Engineer: The target is an ATP-binding protein from Pseudomonadota: MGMSRDTLMKYLTEAFPDAEITLTDLAGDDNHWQAEIVSTAFAGVPRVRQHQMVYDALKGDMGGVLHALALKTRAP

The starting antibody Fv, numbered sequentially along each chain, is: VH: EVQLVQSGAEVKKPGESLKISCKGSGYNFAKHFIGWVRQMPGKGLEWMGDINPKLGYIYYSEKFKVQVTISADKSISTAYLQWSSLKASDTAMYYCARGSGSGSDQKDYWGQGTLVTVSS VL: DIVMTQTPLSLSVTPGQPASISCRSSQSLVYVDGINLLHWYLQKPGQSPQLLIYEASNRFEGVPDRFSGSGSGTDFTLKISRVEAEDVGVYYCMQTIAKSNTFGQGTKVEIK

In silico complex, binder last:
């Protein structure tokens, strides 16, 4: 199901405390998010692994959620 | 040249602890995931888990999550696999392998294997 | 976990003849960038596994061009155009799209 902006931001900030995070509610429904995350944690990390790290931060809501959360990850 | 050199074969009894090692050379060790793969006698390959030595992120197979601990010491370019209490069913060959660092992070270079034999 | 099913499980080939190995996955292996995260390994007798093909169709460095990979989605094939004695061993497919990686059960290739 959906995840509120505040909850999403909380989990991402806890996992990536240095990150610049931009959240966009793509459908206005608290259910379809785009997250752009810029963090030093991603430096030298393969993209599939960067995305795995983000999904782990989101605590159990994230099996199969790839289509409900669009990710743009990069190092600064 | 990229090399992964594993610690030597072990013969243990059930209930004993064990820590085996995988030392990487010829590349920047901290920048690549290291995975552990089990092969039981006469059987196929089973992924056990991966570790990123730089960041300390660890991904475990659900099957192995409570059975082993994966760790790394990047200051000596070494990854570890350890058991607190071995069982006879842990008898197997254990391989370490390096993630390629490319976008799909497939395992590109493998250690020679560590044979662990657990018998009463 | 994503289940990887290989067929056949065993293959006996006359030297110089082609061989073909299938790998099917329980879920699509096409990643968000369109790349299939399916890889092929060979384990020769008494040796560690070695990477042959990555991302479905790319040969790893040093791999002879008689090895080729193809397929997309859930259905993948490894082909050996002319089997040589050094190609004996067990071939595995493996996916890295999920954090819980999985191997196929292996295909043993022998020379008859």

Analyst: Every structure and binding outcome here is computed rather than measured.

Engineer: Does heavy p.Asn52Phe + heavy p.Lys107Asn weaken or strengthen predicted binding?

Analyst: It strengthens it, and this candidate becomes the current lead. In CDR-H2, heavy Phe52 rests against target Val45, which asparagine only grazes. In CDR-H3, heavy Asn107 removes a positive charge beside target Arg49. Better hydrophobic contact and less repulsion may both contribute.

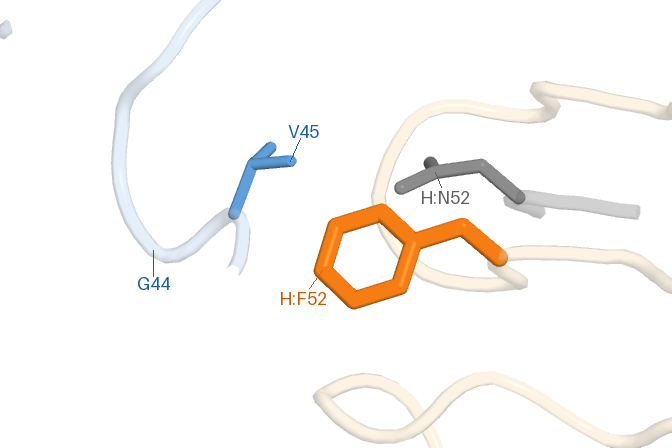
Heavy p.Asn52Phe beside target Gly44 and Val45, with the old side chain gray, the new one orange and target residues blue. These views use one predicted model apiece and draw its polar contacts as dashes; the text counts only contacts that most of the models share.

Engineer: Is the light p.Tyr31Trp + light p.Lys99Asp candidate going to bind worse?

Analyst: Yes, worse, as modelled. In CDR-L1, tryptophan keeps contact with target Val48 and His51 but loses tyrosine's hydrogen bonds. In CDR-L3, aspartate gives up lysine's salt bridge to target Asp56, whose charge it now shares.

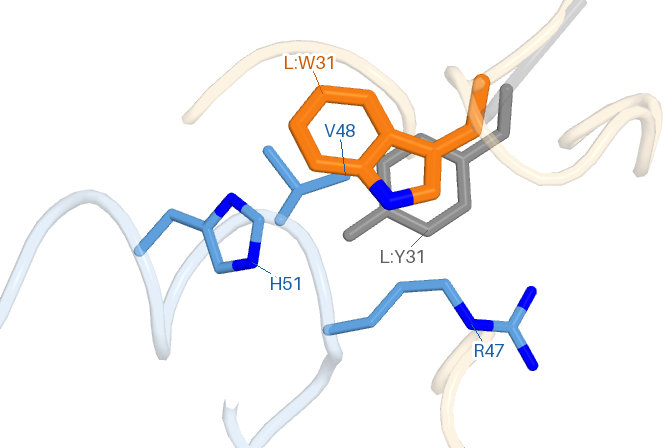
Light p.Tyr31Trp with target Arg47, Val48 and His51, the old binder overlaid on the new pose.

Engineer: Is heavy p.Tyr57Leu + heavy p.Gly103Ala + heavy p.Asp105Ile expected to increase affinity?

Analyst: No, a decrease is expected. Heavy Leu57 still meets target Met53 but loses the hydrogen bond to Ala41's backbone. Heavy Ala103 trades a backbone bond to target Val48 for contact with Pro46, and heavy Ile105 forfeits a salt bridge to target Arg49. Any of these polar losses could matter.

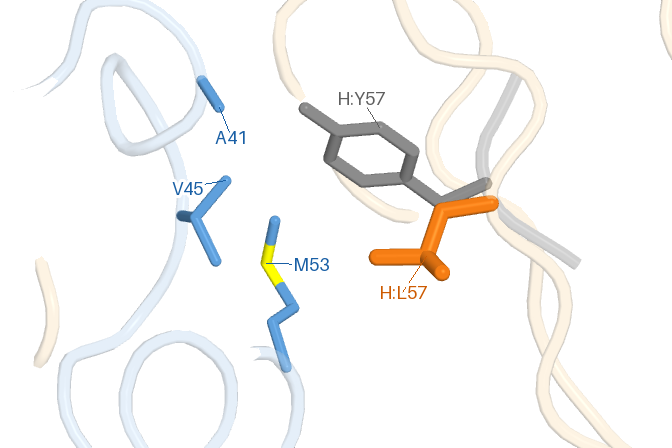
Heavy p.Tyr57Leu with target Ala41, Val45 and Met53.

Engineer: Weaker or stronger: light p.Asp33Tyr + light p.Leu37Val + light p.Ile97Tyr?

Analyst: Weaker, by prediction. In the current lead, these positions respectively form a salt bridge with target Arg47, touch Val48 and make a backbone hydrogen bond to Gln52. The candidate cannot be placed reliably, so its contacts offer no explanation.

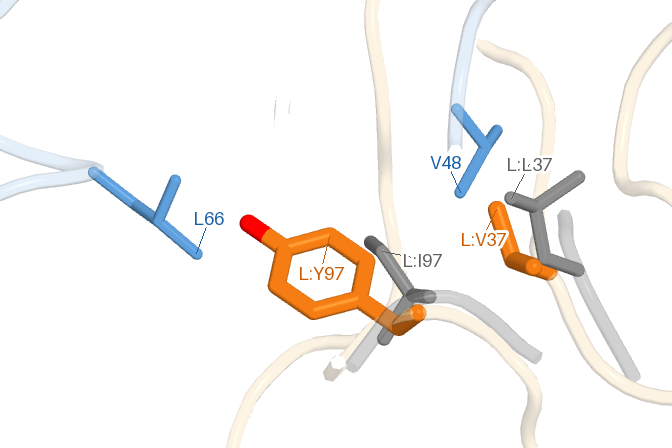
Light p.Ile97Tyr + light p.Leu37Val with target Val48 and Leu66.

Engineer: Does heavy p.Phe33Leu + light p.Ile97Leu weaken or strengthen binding?

Analyst: It greatly weakens predicted binding. Heavy Phe33, in CDR-H1, lies against target Pro46 and Arg49, and leucine lacks its broad aromatic face. However, the new pose is uncertain, and this pair alone cannot separate the two mutations.

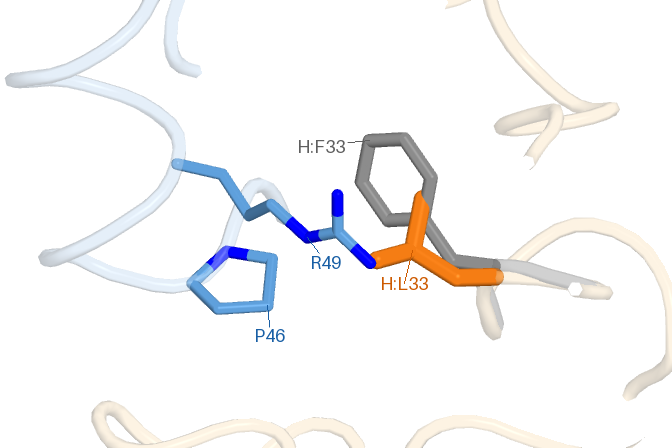
Heavy p.Phe33Leu, overlaid on the earlier pose, with target Pro46 and Arg49.

Engineer: Is heavy p.Gly103Asp + light p.Tyr31Phe going to bind worse?

Analyst: No, far better in the prediction, and both mutations join the current lead. Heavy Asp103 keeps the backbone bond to target Val48 and adds a salt bridge to Arg47. Light Phe31 loses tyrosine's hydrogen bonds but nestles against target Arg47, Val48 and His51. The new charge pair, the less polar ring or both could explain the gain.

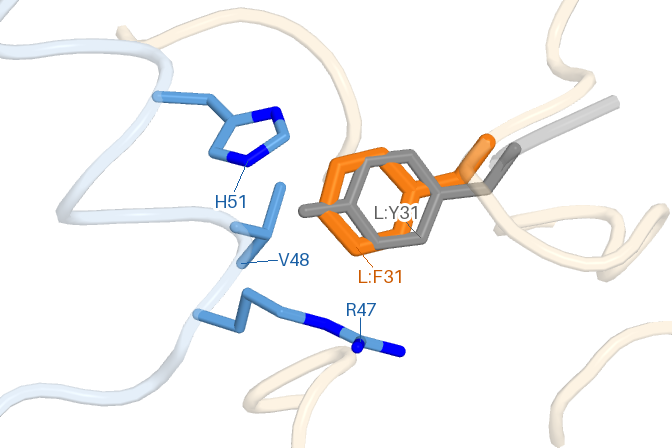
Light p.Tyr31Phe with target Arg47, Val48 and His51.

Engineer: Is heavy p.Lys31Tyr + heavy p.Lys54Arg + heavy p.Asp105Asn expected to increase affinity?

Analyst: Yes, an increase is expected, making this the current lead. Both lysines hardly reach the target, whereas heavy Tyr31 and Arg54 sit against target Ala43. The arginine also hydrogen-bonds to the backbone of target Ala41 and Ala43. Heavy Asn105 keeps contact with target Pro46 but drops the Arg49 salt bridge, which appears dispensable in this combination.

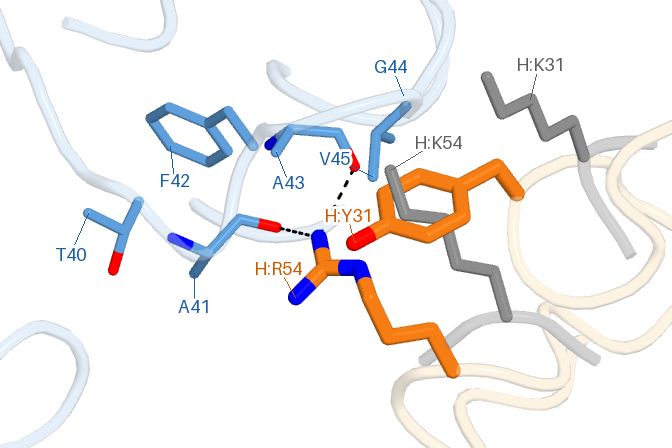
Heavy p.Lys54Arg + heavy p.Lys31Tyr with target Thr40 through Val45.

Engineer: Weaker or stronger: heavy p.Phe33Tyr + heavy p.Ser102Asp + light p.Phe31Tyr?

Analyst: Weaker, as computed. Heavy Tyr33 keeps phenylalanine's contacts, and heavy position 102 only brushes target Pro46 either way. Light Tyr31 regains a hydrogen bond to target His51 but loses contact with Arg47, possibly a poor exchange.

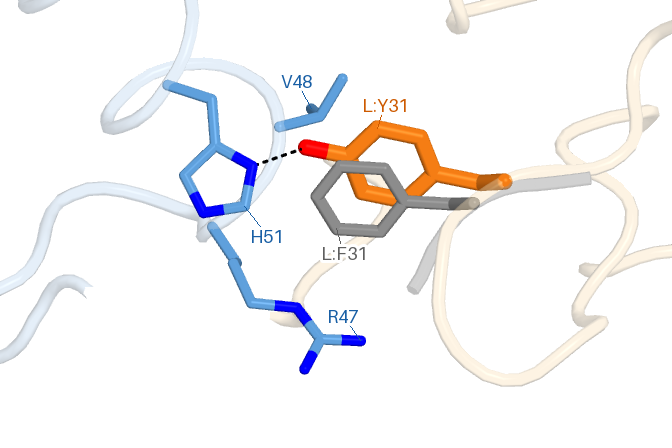
Light p.Phe31Tyr with target Arg47, Val48 and His51.

Engineer: Does heavy p.Asp50Tyr + heavy p.Tyr59Phe + light p.Phe31Ile weaken or strengthen binding?

Analyst: It sharply weakens modelled binding. Heavy Tyr50 touches target Arg49 but cannot replace aspartate's salt bridge. Without its hydroxyl, heavy position 59 loses hydrogen bonds to target Met53 and Asp56, along with its other steady contacts. Light Ile31 only skims the patch that phenylalanine covers.

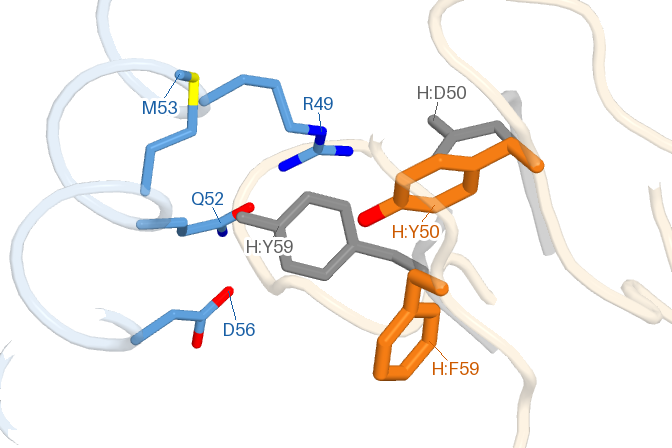
Heavy p.Tyr59Phe + heavy p.Asp50Tyr with target Arg49, Gln52, Met53 and Asp56.

Engineer: Is heavy p.Phe52Val + light p.Leu37Tyr going to bind worse?

Analyst: Yes, far worse, by prediction. Heavy Val52 seems too short to reach target Gly44 and Val45. Light Tyr37 still meets target Val48, but its bulk may disturb nearby light Asp33, whose salt bridge to target Arg47 disappears.

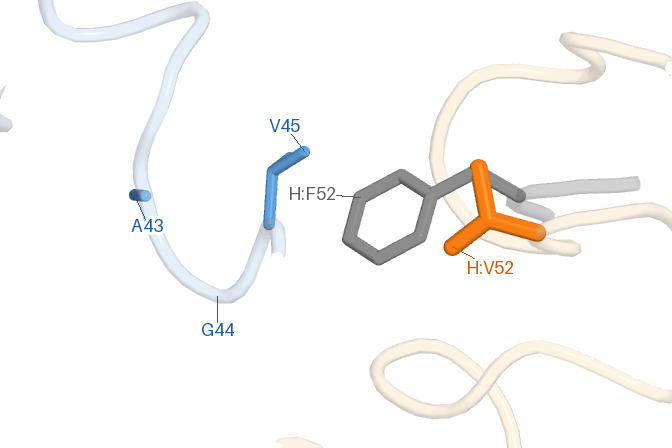
Heavy p.Phe52Val with target Ala43, Gly44 and Val45.

Engineer: Is heavy p.Phe33Trp + heavy p.Gly101Ser expected to increase affinity?

Analyst: No, little change is expected, so the current lead stays. Heavy Trp33 covers target Pro46 and Arg49 as phenylalanine does, suggesting room for a larger ring. Heavy position 101 makes no lasting contact with either residue in place.

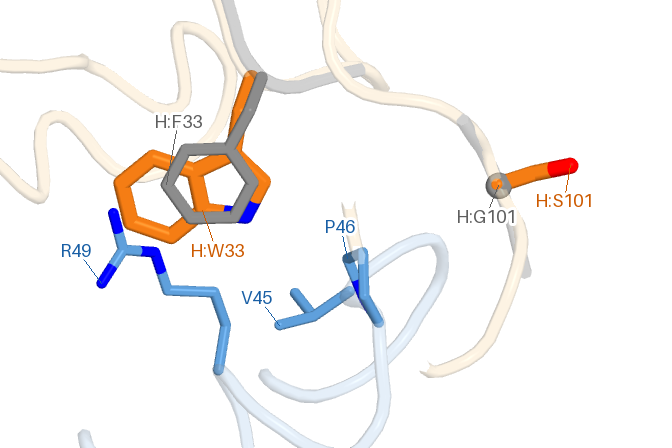
Heavy p.Phe33Trp + heavy p.Gly101Ser with target Val45, Pro46 and Arg49.

Engineer: Weaker or stronger: heavy p.Asp50Leu + heavy p.Tyr57Val?

Analyst: Weaker, in the model. Uncharged heavy Leu50 loses the salt bridge to target Arg49, while the shorter heavy Val57 loses contact with target Met53. Both losses plausibly count.

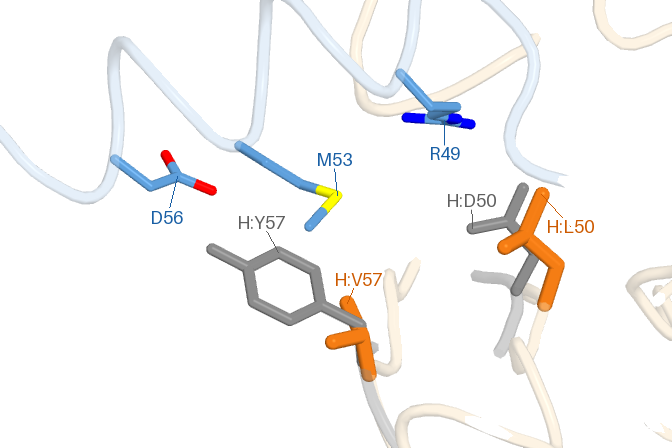
Heavy p.Tyr57Val + heavy p.Asp50Leu with target Arg49, Met53 and Asp56.

Engineer: Does heavy p.Asp50Lys + heavy p.Phe52Met + light p.Lys99Tyr weaken or strengthen binding?

Analyst: It weakens predicted binding severely. No dependable pose emerges, so I can only reason from the old contacts. The mutations remove the salt-bridge partners of target Arg49 and Asp56 and the ring against Val45. Heavy Lys50 might also repel target Arg49.

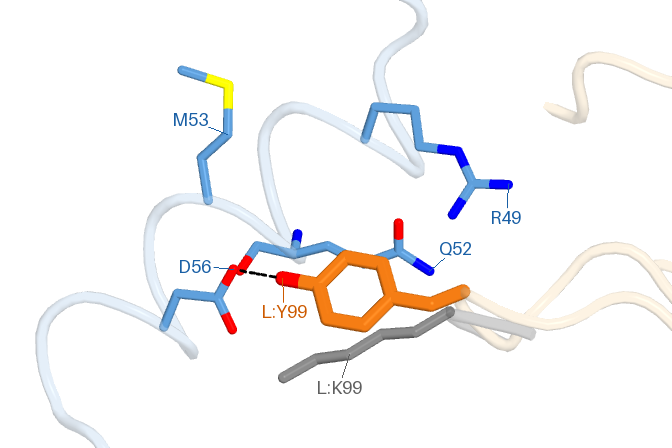
Light p.Lys99Tyr with target Arg49, Gln52, Met53 and Asp56.

Engineer: Is heavy p.Phe52Leu + heavy p.Tyr57His going to bind worse?

Analyst: Yes, worse, as modelled. Heavy His57 preserves contact with target Met53, but heavy Leu52 loses target Gly44 and scarcely reaches Val45. That suggests hydrophobicity alone cannot replace phenylalanine's shape.

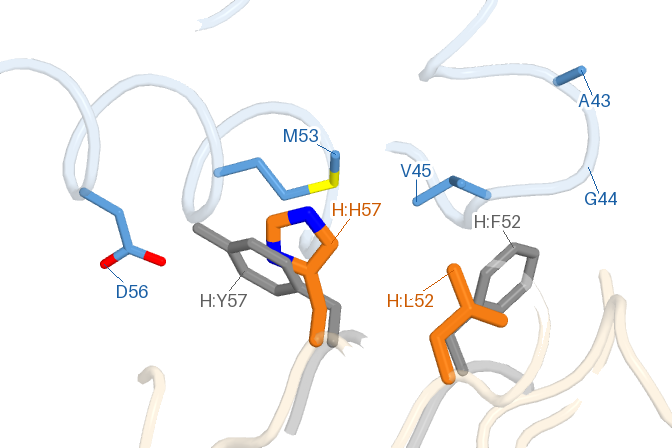
Heavy p.Phe52Leu + heavy p.Tyr57His with target Gly44, Val45 and Met53.

Engineer: Is heavy p.Phe52Leu + heavy p.Arg54Lys expected to increase affinity?

Analyst: No, a decrease is expected. Heavy Leu52 again just grazes target Val45. Heavy Lys54 keeps the charge but loses the hydrogen bonds to the target backbone, which probably need arginine's branched tip. Heavy Tyr31 also loses contact with target Ala43.

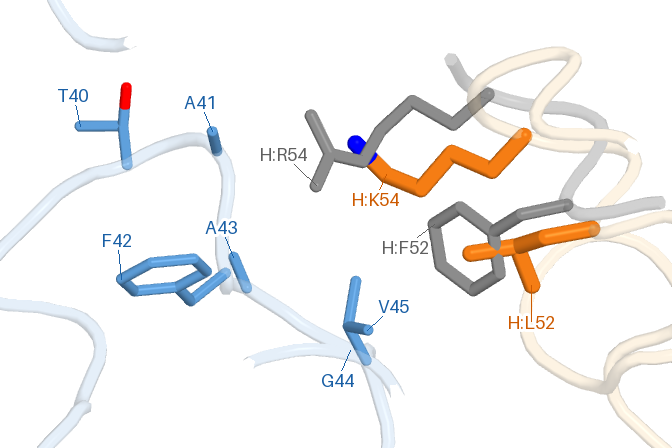
Heavy p.Arg54Lys + heavy p.Phe52Leu with target Thr40 through Val45.

Engineer: Weaker or stronger: heavy p.Asp103Val + light p.Ile97Leu?

Analyst: Neither, by prediction, and the current lead stays. Heavy Val103 still touches target Arg47 and bonds to Val48 through its backbone, so the lost salt bridge appears inessential. Light Leu97 keeps its backbone bond to target Gln52. Its tolerance here hints that heavy p.Phe33Leu drives the loss in their earlier pairing.

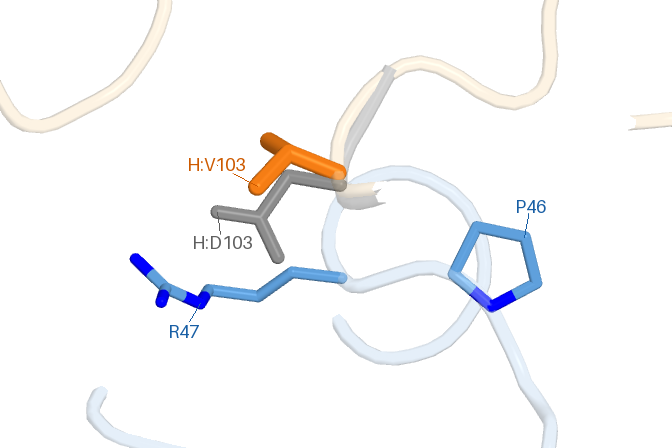
Heavy p.Asp103Val with target Pro46 and Arg47.

Engineer: Does heavy p.Tyr31Met + heavy p.Phe33Leu + heavy p.Asp50Tyr weaken or strengthen binding?

Analyst: It greatly weakens computed binding. Heavy Met31 still touches target Ala43, but target Arg49 loses both its aromatic neighbor at heavy 33 and its salt bridge to heavy 50. Contact with the new tyrosine apparently cannot compensate. Heavy Tyr59 also loses its hydrogen bond to target Asp56.

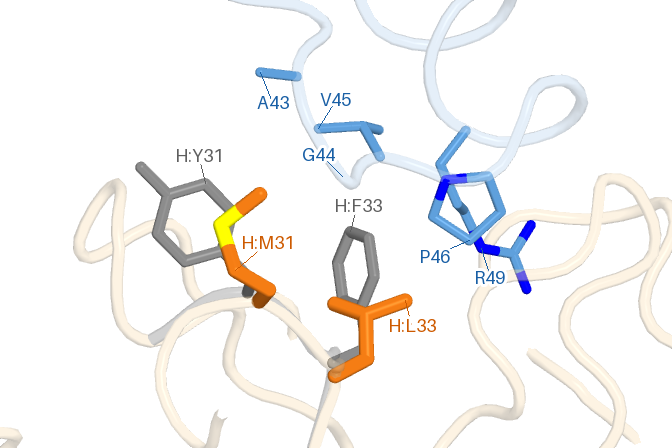
Heavy p.Phe33Leu + heavy p.Tyr31Met with target Ala43, Pro46 and Arg49.

Engineer: Is heavy p.Phe52Tyr + light p.Phe31Glu + light p.Leu37Trp going to bind worse?

Analyst: Yes, far worse in the prediction. Heavy Tyr52 keeps target Val45 and trades Gly44 contact for a hydrogen bond to Ala43's backbone. Light Glu31 retains only a glancing contact with target Arg47, and light Trp37 shifts from target Val48 to Pro46. Uncovering target Val48 is a plausible cause.

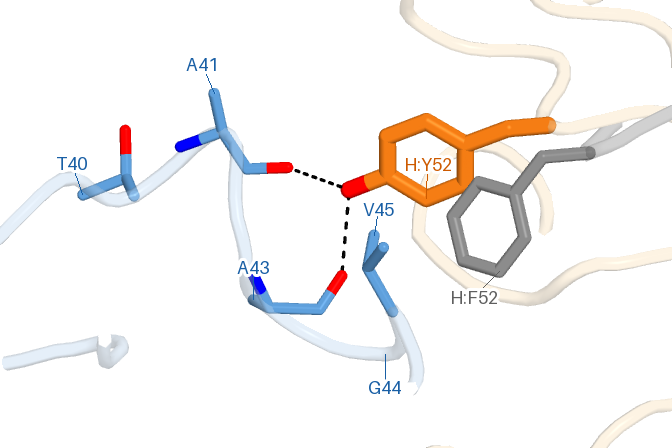
Heavy p.Phe52Tyr with target Ala43, Gly44 and Val45.

Engineer: Which candidate is best overall?

Analyst: The current lead, carrying heavy p.Lys31Tyr + p.Asn52Phe + p.Lys54Arg + p.Gly103Asp + p.Asp105Asn + p.Lys107Asn and light p.Tyr31Phe. It is predicted to bind far better than the start, with a confidently modelled interface. Its sequence is: VH: EVQLVQSGAEVKKPGESLKISCKGSGYNFAYHFIGWVRQMPGKGLEWMGDIFPRLGYIYYSEKFKVQVTISADKSISTAYLQWSSLKASDTAMYYCARGSGSDSNQNDYWGQGTLVTVSS VL: DIVMTQTPLSLSVTPGQPASISCRSSQSLVFVDGINLLHWYLQKPGQSPQLLIYEASNRFEGVPDRFSGSGSGTDFTLKISRVEAEDVGVYYCMQTIAKSNTFGQGTKVEIK

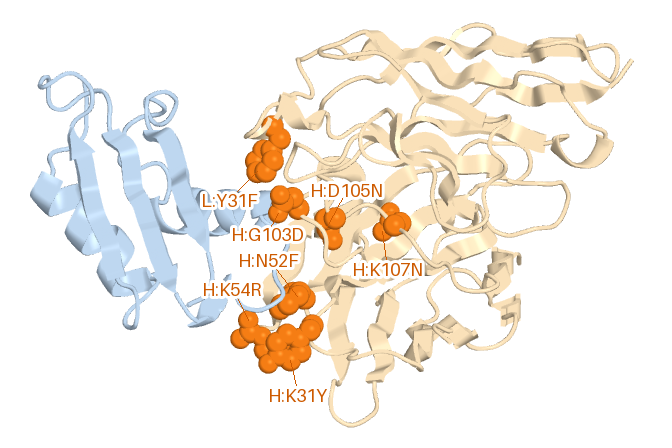
The final complex, with the target pale blue, the binder pale orange and side chains that differ from the start as orange spheres.

Engineer: What does this target want from a binder?

Analyst: Because the mutations come in groups, individual preferences are inferences. Around target Arg49, the predictions favor aspartate at heavy 50 and phenylalanine or tryptophan at heavy 33. Along target Ala41 to Val45, they favor heavy Tyr31, Phe52 and Arg54, combining ring contacts with hydrogen bonds to the target backbone.

At target Arg47, Val48 and His51, they favor nonpolar cover from light Phe31 and Leu37, with light Asp33 supplying a negative charge and heavy 103 accepting aspartate or valine. Toward target Gln52, Met53 and Asp56, they favor heavy Tyr57 and Tyr59 and positively charged light Lys99.

They argue against shrinking the rings at heavy 33, 52 and 57, removing the charges at heavy 50 or light 99, placing positive side chains against target Arg49, and enlarging light 37 beside target Val48.